The target was a type II toxin-antitoxin system mRNA interferase toxin of the RelE/StbE family, from Methanobacterium.

Target sequence: MTFFLDVSDEAKHRLRKLKKKDPELTKRILKKFDLIIKNPYHYEVLKGDLHDARKAPVGDKYRIIFDIHEDEKSVIILLFGHRKDIYTKNELFKAFQKSKKRR

Starting nanobody, numbered sequentially along its chain: QVQLQESGGGLVQPGGSLRLSCAASGDVSSLRSVGWYRQSPGKQRELVATILDDGIPIHVYSVKGRFTISRENAKNAWYLQMNSLKPEDTGVYYCHARLSISDHSWGQGTQVTVSS

Computed backbone of the complex, before any changes:
């Protein structure tokens, strides 16, 4: 079974802005959501403060960070952004904390 | 507790169109997303499209450019417009409403058959 897709409030906010600014990048990100929910364990596990979250590439420059809730068969898209700065964004840590506390 | 009723399925020739409808009742103010899943013969249920509570649609690539999800807030209704239908689109289409990570509802499904 493909995992259910959920999207954090932080990621939704970014999607709304990106859709207006760069529709082609938005399409690529949304295509990657589809690939992630089909095989979420394929993607690399993060370490440190984001341990157990995972990352998926979108081209060379962008990353999608997500969390897996196996009992709910759900993938939570936490945030996406440029690989050079996504890991330091407060939005990401806020989304991750909510994901870990959600149940 | 949200109840979902699908309609609009049927038999159609390749290249044809159908519009699926999903009406929601109950506590609809707490919905985070509503979407459509389909189950083709011999396959697992898969996401087709979903629309978030702020109106952002997400469509999977297998239906790119052919299907459009939309919502009509005044009627608590969601639609899947399906154009350029192909035999591989055949299956049971389910409306799915998510209220939280662990709280979600399914409709009973509506059959779509694309055949010559």
């Amino acid at each position: 079974m493909t995992f259910f897709l959920d999207v954090s409030d932080e990621a939704k906010h970014r999607l709304r802005k990106l859709k207006k600014k760069d529709p082609e990048l938005t399409k690529r990100i949304l295509k990657k959501f589809d690939l992630i929910i089909k095989n979420p364990y394929h993607y690399e596990v993060l370490k440190g403060d984001l341990h157990d979250a995972r990352k998926a590439p979108v081209g060379d420059k962008y990353r999608i960070i997500f969390d897996i809730h196996e009992d709910e068969k759900s993938v939570i898209i936490l945030l996406f952004g440029h690989r050079k700065d996504i890991y330091t964004k407060n939005e990401l840590f806020k989304a991750f904390q909510k994901s870990k506390k959600r149940r | 507790q949200v109840q979902l009723q699908e309609s609009g399925g049927g038999l159609v020739q390749p290249g044809g169109s159908l519009r699926l409808s999903c009406a929601a009742s109950g506590d609809v103010s707490s919905l985070r997303s509503v979407g459509w899943y389909r189950q083709s013969p011999g396959k697992q249920r898969e996401l087709v499209a979903t629309i978030l509570d702020d109106g952002i649609p997400i469509h999977v690539y297998s239906v790119k450019g052919r299907f459009t999800i939309s919502r009509e807030n005044a009627k608590n209704a969601w639609y899947l417009q399906m154009n350029s239908l192909k035999p591989e689109d055949t299956g049971v289409y389910y409306c799915h409403a998510r209220l939280s990570i662990s709280d979600h509802s399914w409709g009973q499904g509506t059959q779509v058959t694309v055949s010559s």

All structures and binding outcomes described here came from computational prediction, and none was measured.

The first candidate changed the binder's His96 to Phe in CDR3 and came out level with the starting design in the prediction. Either ring rested against Phe4, on a strand of the target, which suggested that histidine's polar atoms were dispensable there. Nearby contacts shifted, including a new salt bridge from binder Arg98 to target Asp6, without net benefit. The starting design remained the current lead.

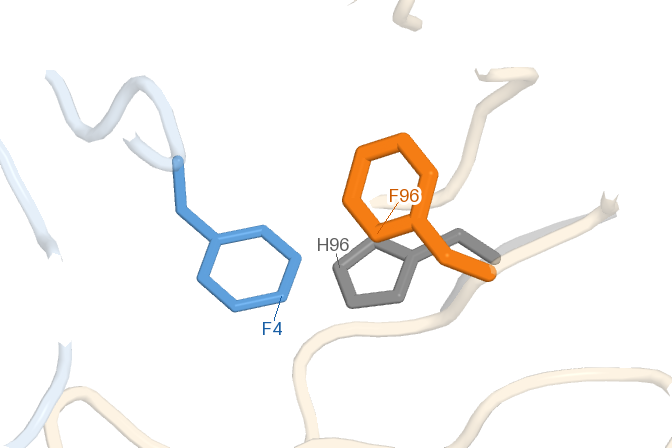
His96 to Phe beside target Phe4, with the old side chain in gray, the new one in orange and target residues in blue. Each close-up shows one of several predicted models, with close polar atoms joined by dashes; the description keeps to bonds found in a majority of the models.

Substituting Arg32 to Trp in CDR1 was predicted to weaken binding. The arginine had formed a salt bridge with target Asp9 while lying near the like-charged target Lys12. With tryptophan, the binder could not be placed reliably. A bulky, rigid ring may have fitted poorly among these charged side chains.

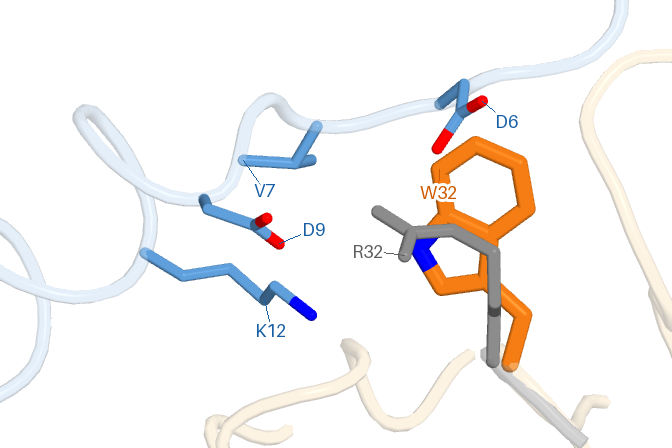
Arg32 to Trp, overlaid on the earlier pose, with target Asp6, Val7, Asp9 and Lys12.

Ile58 to Ser, in CDR2, came out far behind in the prediction. The isoleucine had nestled against target Leu5 and Leu30, spanning a strand and a helix, whereas the serine candidate had no dependable binding position. A small polar side chain probably left this hydrophobic patch uncovered.

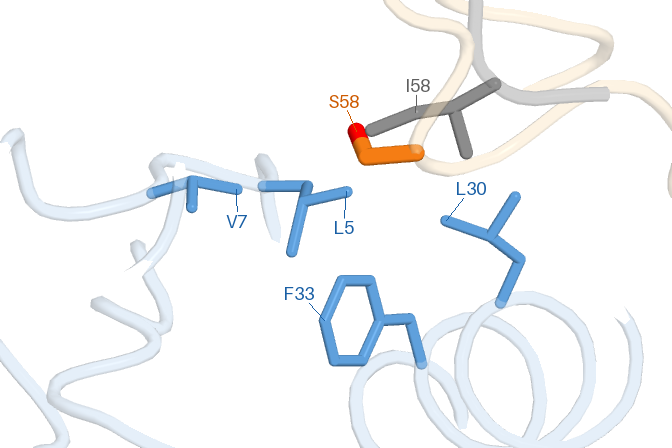
Ile58 to Ser with target Leu5, Val7, Leu30 and Phe33.

With His104 to Tyr in CDR3, predicted binding was weaker. Histidine had leaned on target Phe4, and although tyrosine can also pair with aromatic rings, the modelled complex became uncertain. The larger ring may have been hard to accommodate.

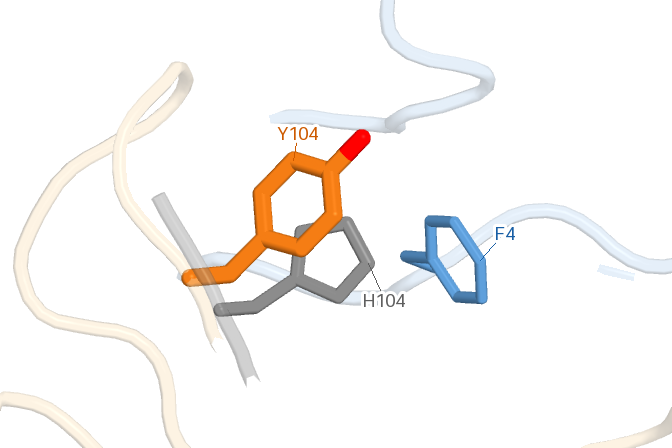
His104 to Tyr beside target Phe4.

Changing Leu52 to Asn in CDR2 was predicted to weaken binding greatly. Leucine had lain against target Val7 and Lys12, whose long side chain offers a hydrocarbon surface below its charge. No convincing arrangement emerged for asparagine, whose amide was presumably a poor partner for that nonpolar surface despite its similar size.

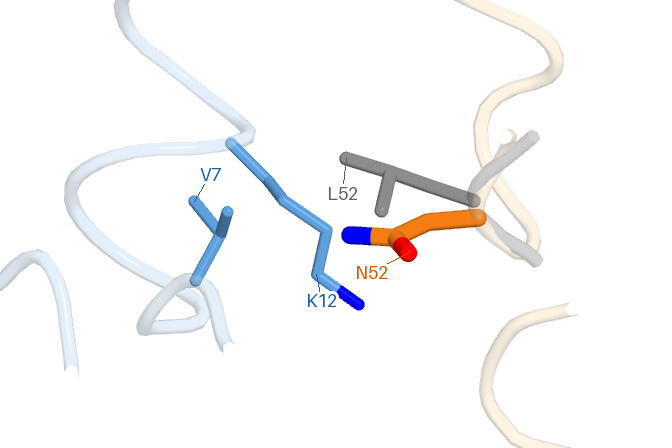
Leu52 to Asn, overlaid on the earlier pose, with target Val7 and Lys12.

Ser100 to Asp, in CDR3, left predicted binding essentially unchanged. Both residues only grazed target Arg102. The added negative charge formed no salt bridge with it, apparently because the position was too peripheral, and the serine was kept.

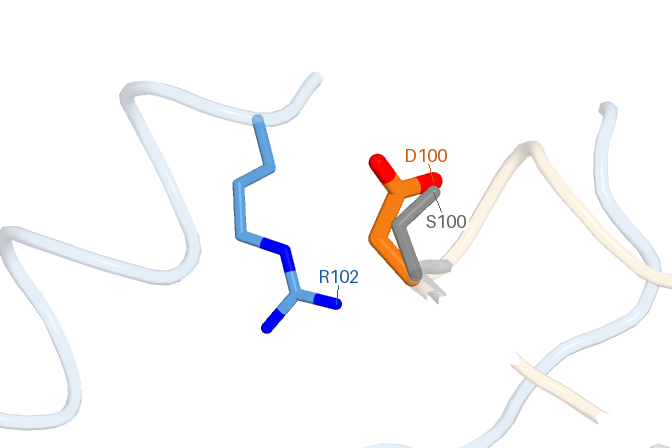
Ser100 to Asp near target Arg102.

The candidate carrying Leu52 to Glu fell far behind the current lead in the prediction. Glutamate could in principle have paired with target Lys12, but leucine's contacts with that residue and with target Val7 gave way to an unresolved interface. Burying a charge beside valine was probably too costly.

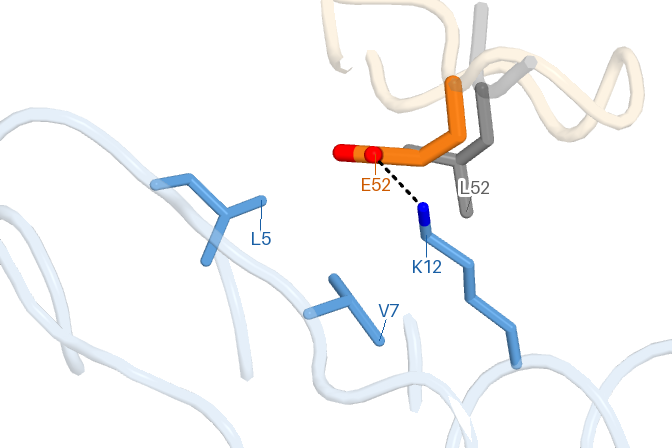
Leu52 to Glu with target Leu5, Val7 and Lys12.

Arg32 to Lys made little difference to predicted binding. The lysine retained the positive charge but made no persistent contact with the target, so the salt bridge to target Asp9 was lost. That bridge therefore seemed dispensable, and bulk became the likelier explanation for the tryptophan result. Arginine stayed in the current lead.

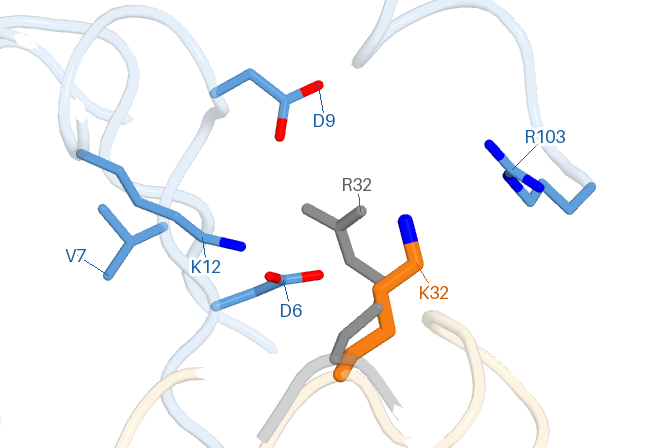
Arg32 to Lys with target Asp6, Val7, Asp9, Lys12 and Arg103.

For Leu52 to His, the prediction was a large loss of binding. Nothing reliable replaced leucine's fit against target Val7 and Lys12. An amide, an acid and a polar ring had now all fared badly at this position, pointing to a need for a nonpolar side chain.

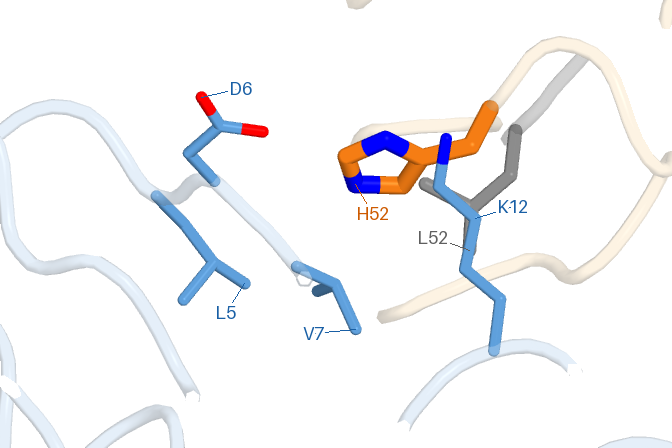
Leu52 to His with target Leu5, Asp6, Val7 and Lys12.

Asp54 to Asn, in CDR2, was predicted to strengthen binding. Aspartate had lain along target Arg16 and formed a salt bridge with it. Asparagine instead settled against Lys12, on the same target helix, and hydrogen-bonded to its backbone. Unlike a carboxylate, an amide can donate a hydrogen bond and is cheaper to remove from water, which may have outweighed the lost charge pair. This candidate became the current lead.

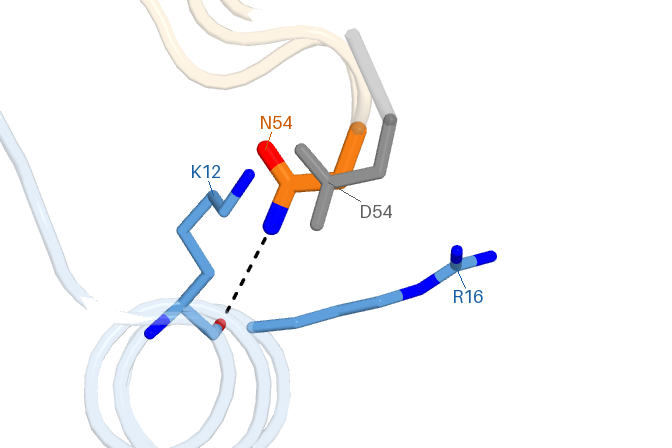
Asp54 to Asn with target Lys12 and Arg16.

Arg32 to Lys was tested again, now alongside Asn54, and finished about even in the prediction. In this background arginine had formed salt bridges with target Asp6 and Asp9 and a hydrogen bond to the backbone of target Val7. Lysine merely brushed target Lys12, and binder Leu52 lost its contact with that residue. The contacts did not explain why these losses cost so little, although relief of arginine's repulsion with Lys12 may have contributed. The substitution was not adopted.

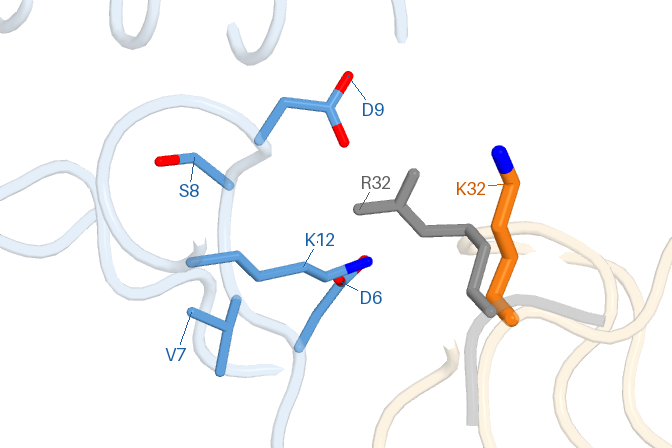
Arg32 to Lys with target Asp6, Val7, Ser8, Asp9 and Lys12.

His96 to Pro came out behind in the prediction. Proline still touched target Phe4, but the surrounding interface rearranged. The binder lost the contacts of Arg32 with target Asp6, Ile58 with target Leu5 and Tyr61 with target Asp34. It gained a salt bridge from Arg98 to target Asp6 and a backbone hydrogen bond from Arg45 to target Thr2, while its Lys64 approached the like-charged target Lys27. Since phenylalanine had been tolerated, proline's constrained backbone was a plausible cause.

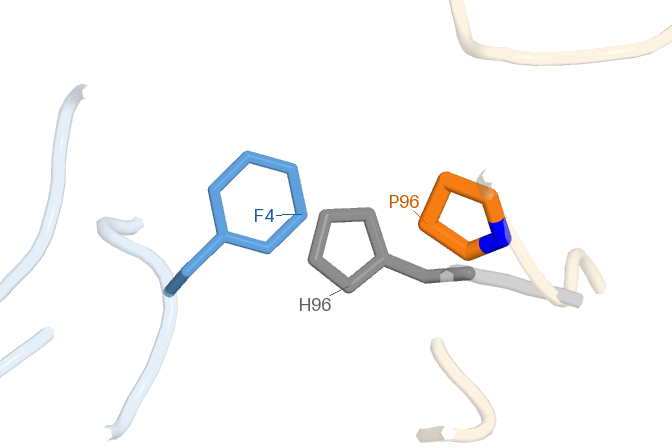
His96 to Pro beside target Phe4, with the earlier binder overlaid on the new pose.

The substitution of Ile56 to Phe in CDR2 was predicted to strengthen binding greatly. Isoleucine had contacted target Leu15 and Arg16, and the phenyl ring kept both while reaching target Lys19 and Leu30. It appeared to fill more of a helical surface made of leucines and the hydrocarbon stems of basic residues. Binder Leu47 also gained contact with target Leu5. Binder Asn54 exchanged its hydrogen bond to target Lys12 for one from its own backbone to target Arg16. The current lead now carried Asn54 and Phe56.

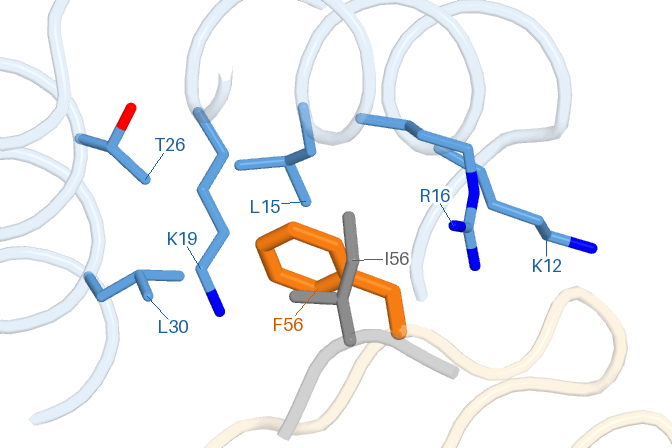
Ile56 to Phe with target Lys12, Leu15, Arg16, Lys19, Thr26 and Leu30.

Next, Gly55 to Pro put the candidate far behind in the prediction. Glycine had only skimmed target Arg16, and proline did the same with target Lys19. Further away, binder Arg32 lost its bonds to target Val7 and Asp9, and binder Leu47 parted from target Leu5. Glycine permits backbone angles that proline cannot adopt, so the substitution probably distorted the CDR2 turn between Asn54 and Phe56.

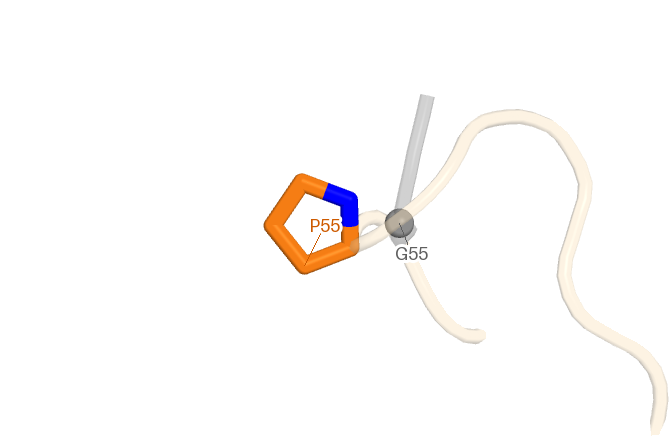
Gly55 to Pro, with the earlier binder overlaid on the new pose and no target residue near enough to be drawn.

His104 to Gln came out far ahead in the prediction. Where histidine had rested on target Phe4, glutamine hydrogen-bonded to target Ser74 and the backbone of target Glu72. Binder Tyr37 and Arg98 also gained hydrogen bonds to the backbone of target Leu5. These gains evidently outweighed the lost bonds from binder Arg32 to target Asp9 and from binder Gln44 to target Met1, as well as repulsion between binder Lys64 and target Lys27. A slim, flexible amide seemed able to reach polar partners that neither histidine nor tyrosine could use. Gln104 joined Asn54 and Phe56 in the current lead.

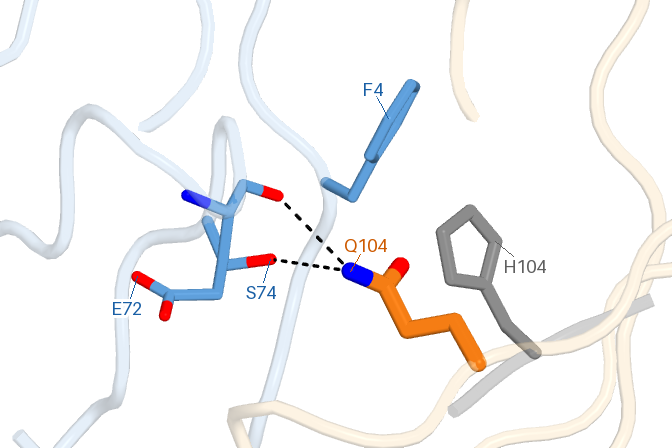
His104 to Gln with target Phe4, Glu72 and Ser74.

Asp53 to Ser, in CDR2, had no appreciable effect on predicted binding. The salt bridge to target Lys12 became a hydrogen bond to the same residue. A small polar partner for the lysine apparently sufficed with or without a charge, and the aspartate was retained.

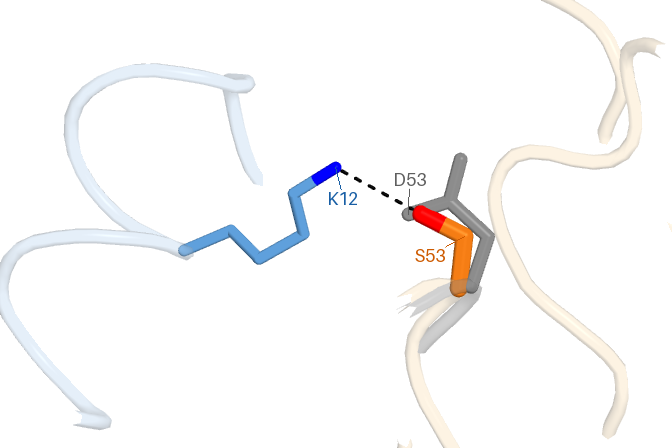
Asp53 to Ser beside target Lys12.

Replacing Arg98 in CDR3, as Arg98 to Leu, was predicted to weaken binding. Arginine had formed a salt bridge with target Asp6 and hydrogen bonds to target Ser74 and the backbone of target Leu5. Leucine still lay against Asp6 but could make none of these bonds, and binder Gln104 lost its hydrogen bond to target Glu72. A restored salt bridge from binder Arg32 to target Asp9 did not compensate. The polar end of Arg98 thus appeared to support the network along the target's strands.

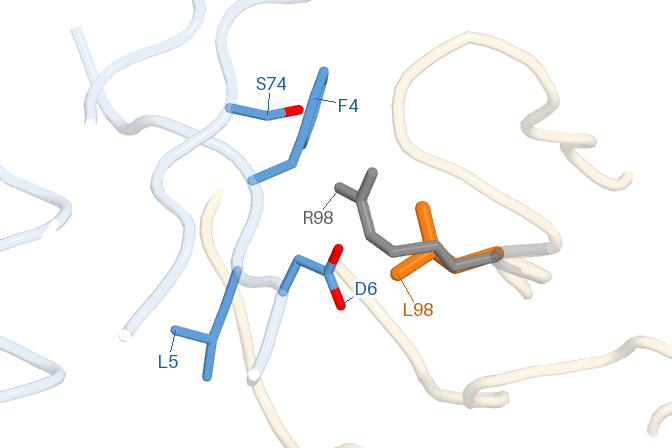
Arg98 to Leu with target Phe4, Leu5, Asp6 and Ser74.

With Asp53 to Tyr, the candidate ended far behind in the prediction. The aspartate had paired with target Lys12, whereas the tyrosine variant yielded no trustworthy complex. Because uncharged serine had been tolerated, crowding by the large ring was a likelier cause than loss of the charge.

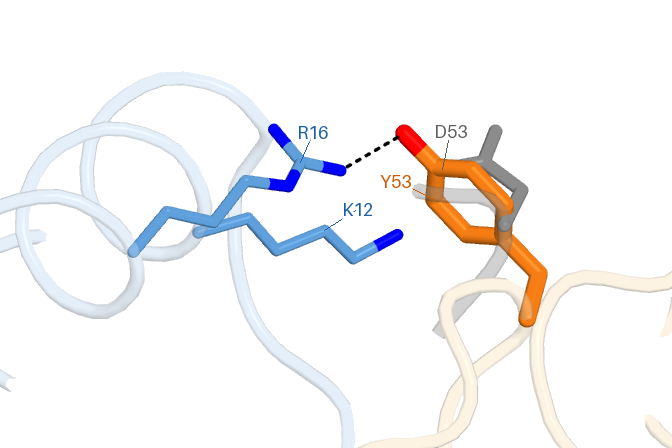
Asp53 to Tyr with target Lys12 and Arg16.

The best design overall combined Asp54 to Asn, Ile56 to Phe and His104 to Gln. It came out far ahead of the starting nanobody in the prediction, and its interface was modelled with confidence.

Final sequence: QVQLQESGGGLVQPGGSLRLSCAASGDVSSLRSVGWYRQSPGKQRELVATILDNGFPIHVYSVKGRFTISRENAKNAWYLQMNSLKPEDTGVYYCHARLSISDQSWGQGTQVTVSS

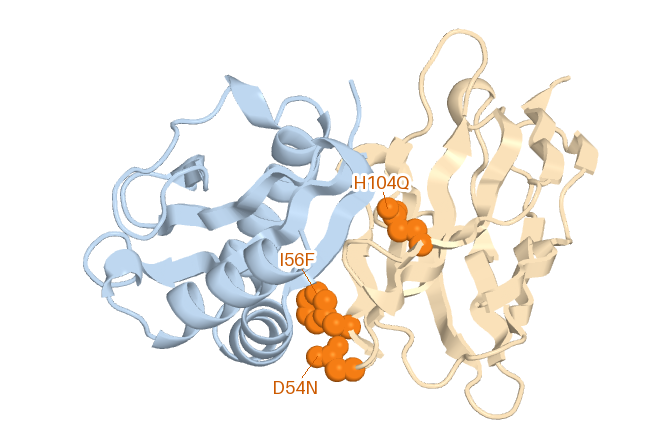
The whole final complex, with the target in pale blue, the binder in pale orange and side chains differing from the start as orange spheres.

Against this target, the predictions favored hydrophobic side chains at the core of the CDR2 contact: leucine at binder position 52 against target Val7 and Lys12, isoleucine at 58 against target Leu30, and phenylalanine at 56 across target Leu15, Arg16, Lys19 and Leu30. Between them, they favored a small polar residue at 53 to meet target Lys12, a neutral amide at 54 and glycine at 55.

In CDR3, the predictions favored polar bonding, with binder Arg98 engaging target Leu5, Asp6 and Ser74, and binder Gln104 engaging target Glu72 and Ser74. Target Phe4 remained covered by the framework residues Tyr37, Arg45 and Trp106, which were not varied. Binder positions 32, 96 and 100 allowed some latitude, accepting lysine, phenylalanine and aspartate, respectively, with no predicted gain.

The predictions argued against polar or charged residues at binder position 52, serine at 58, leucine at 98, large aromatic rings at 32, 53 and 104, and proline at 55 and 96.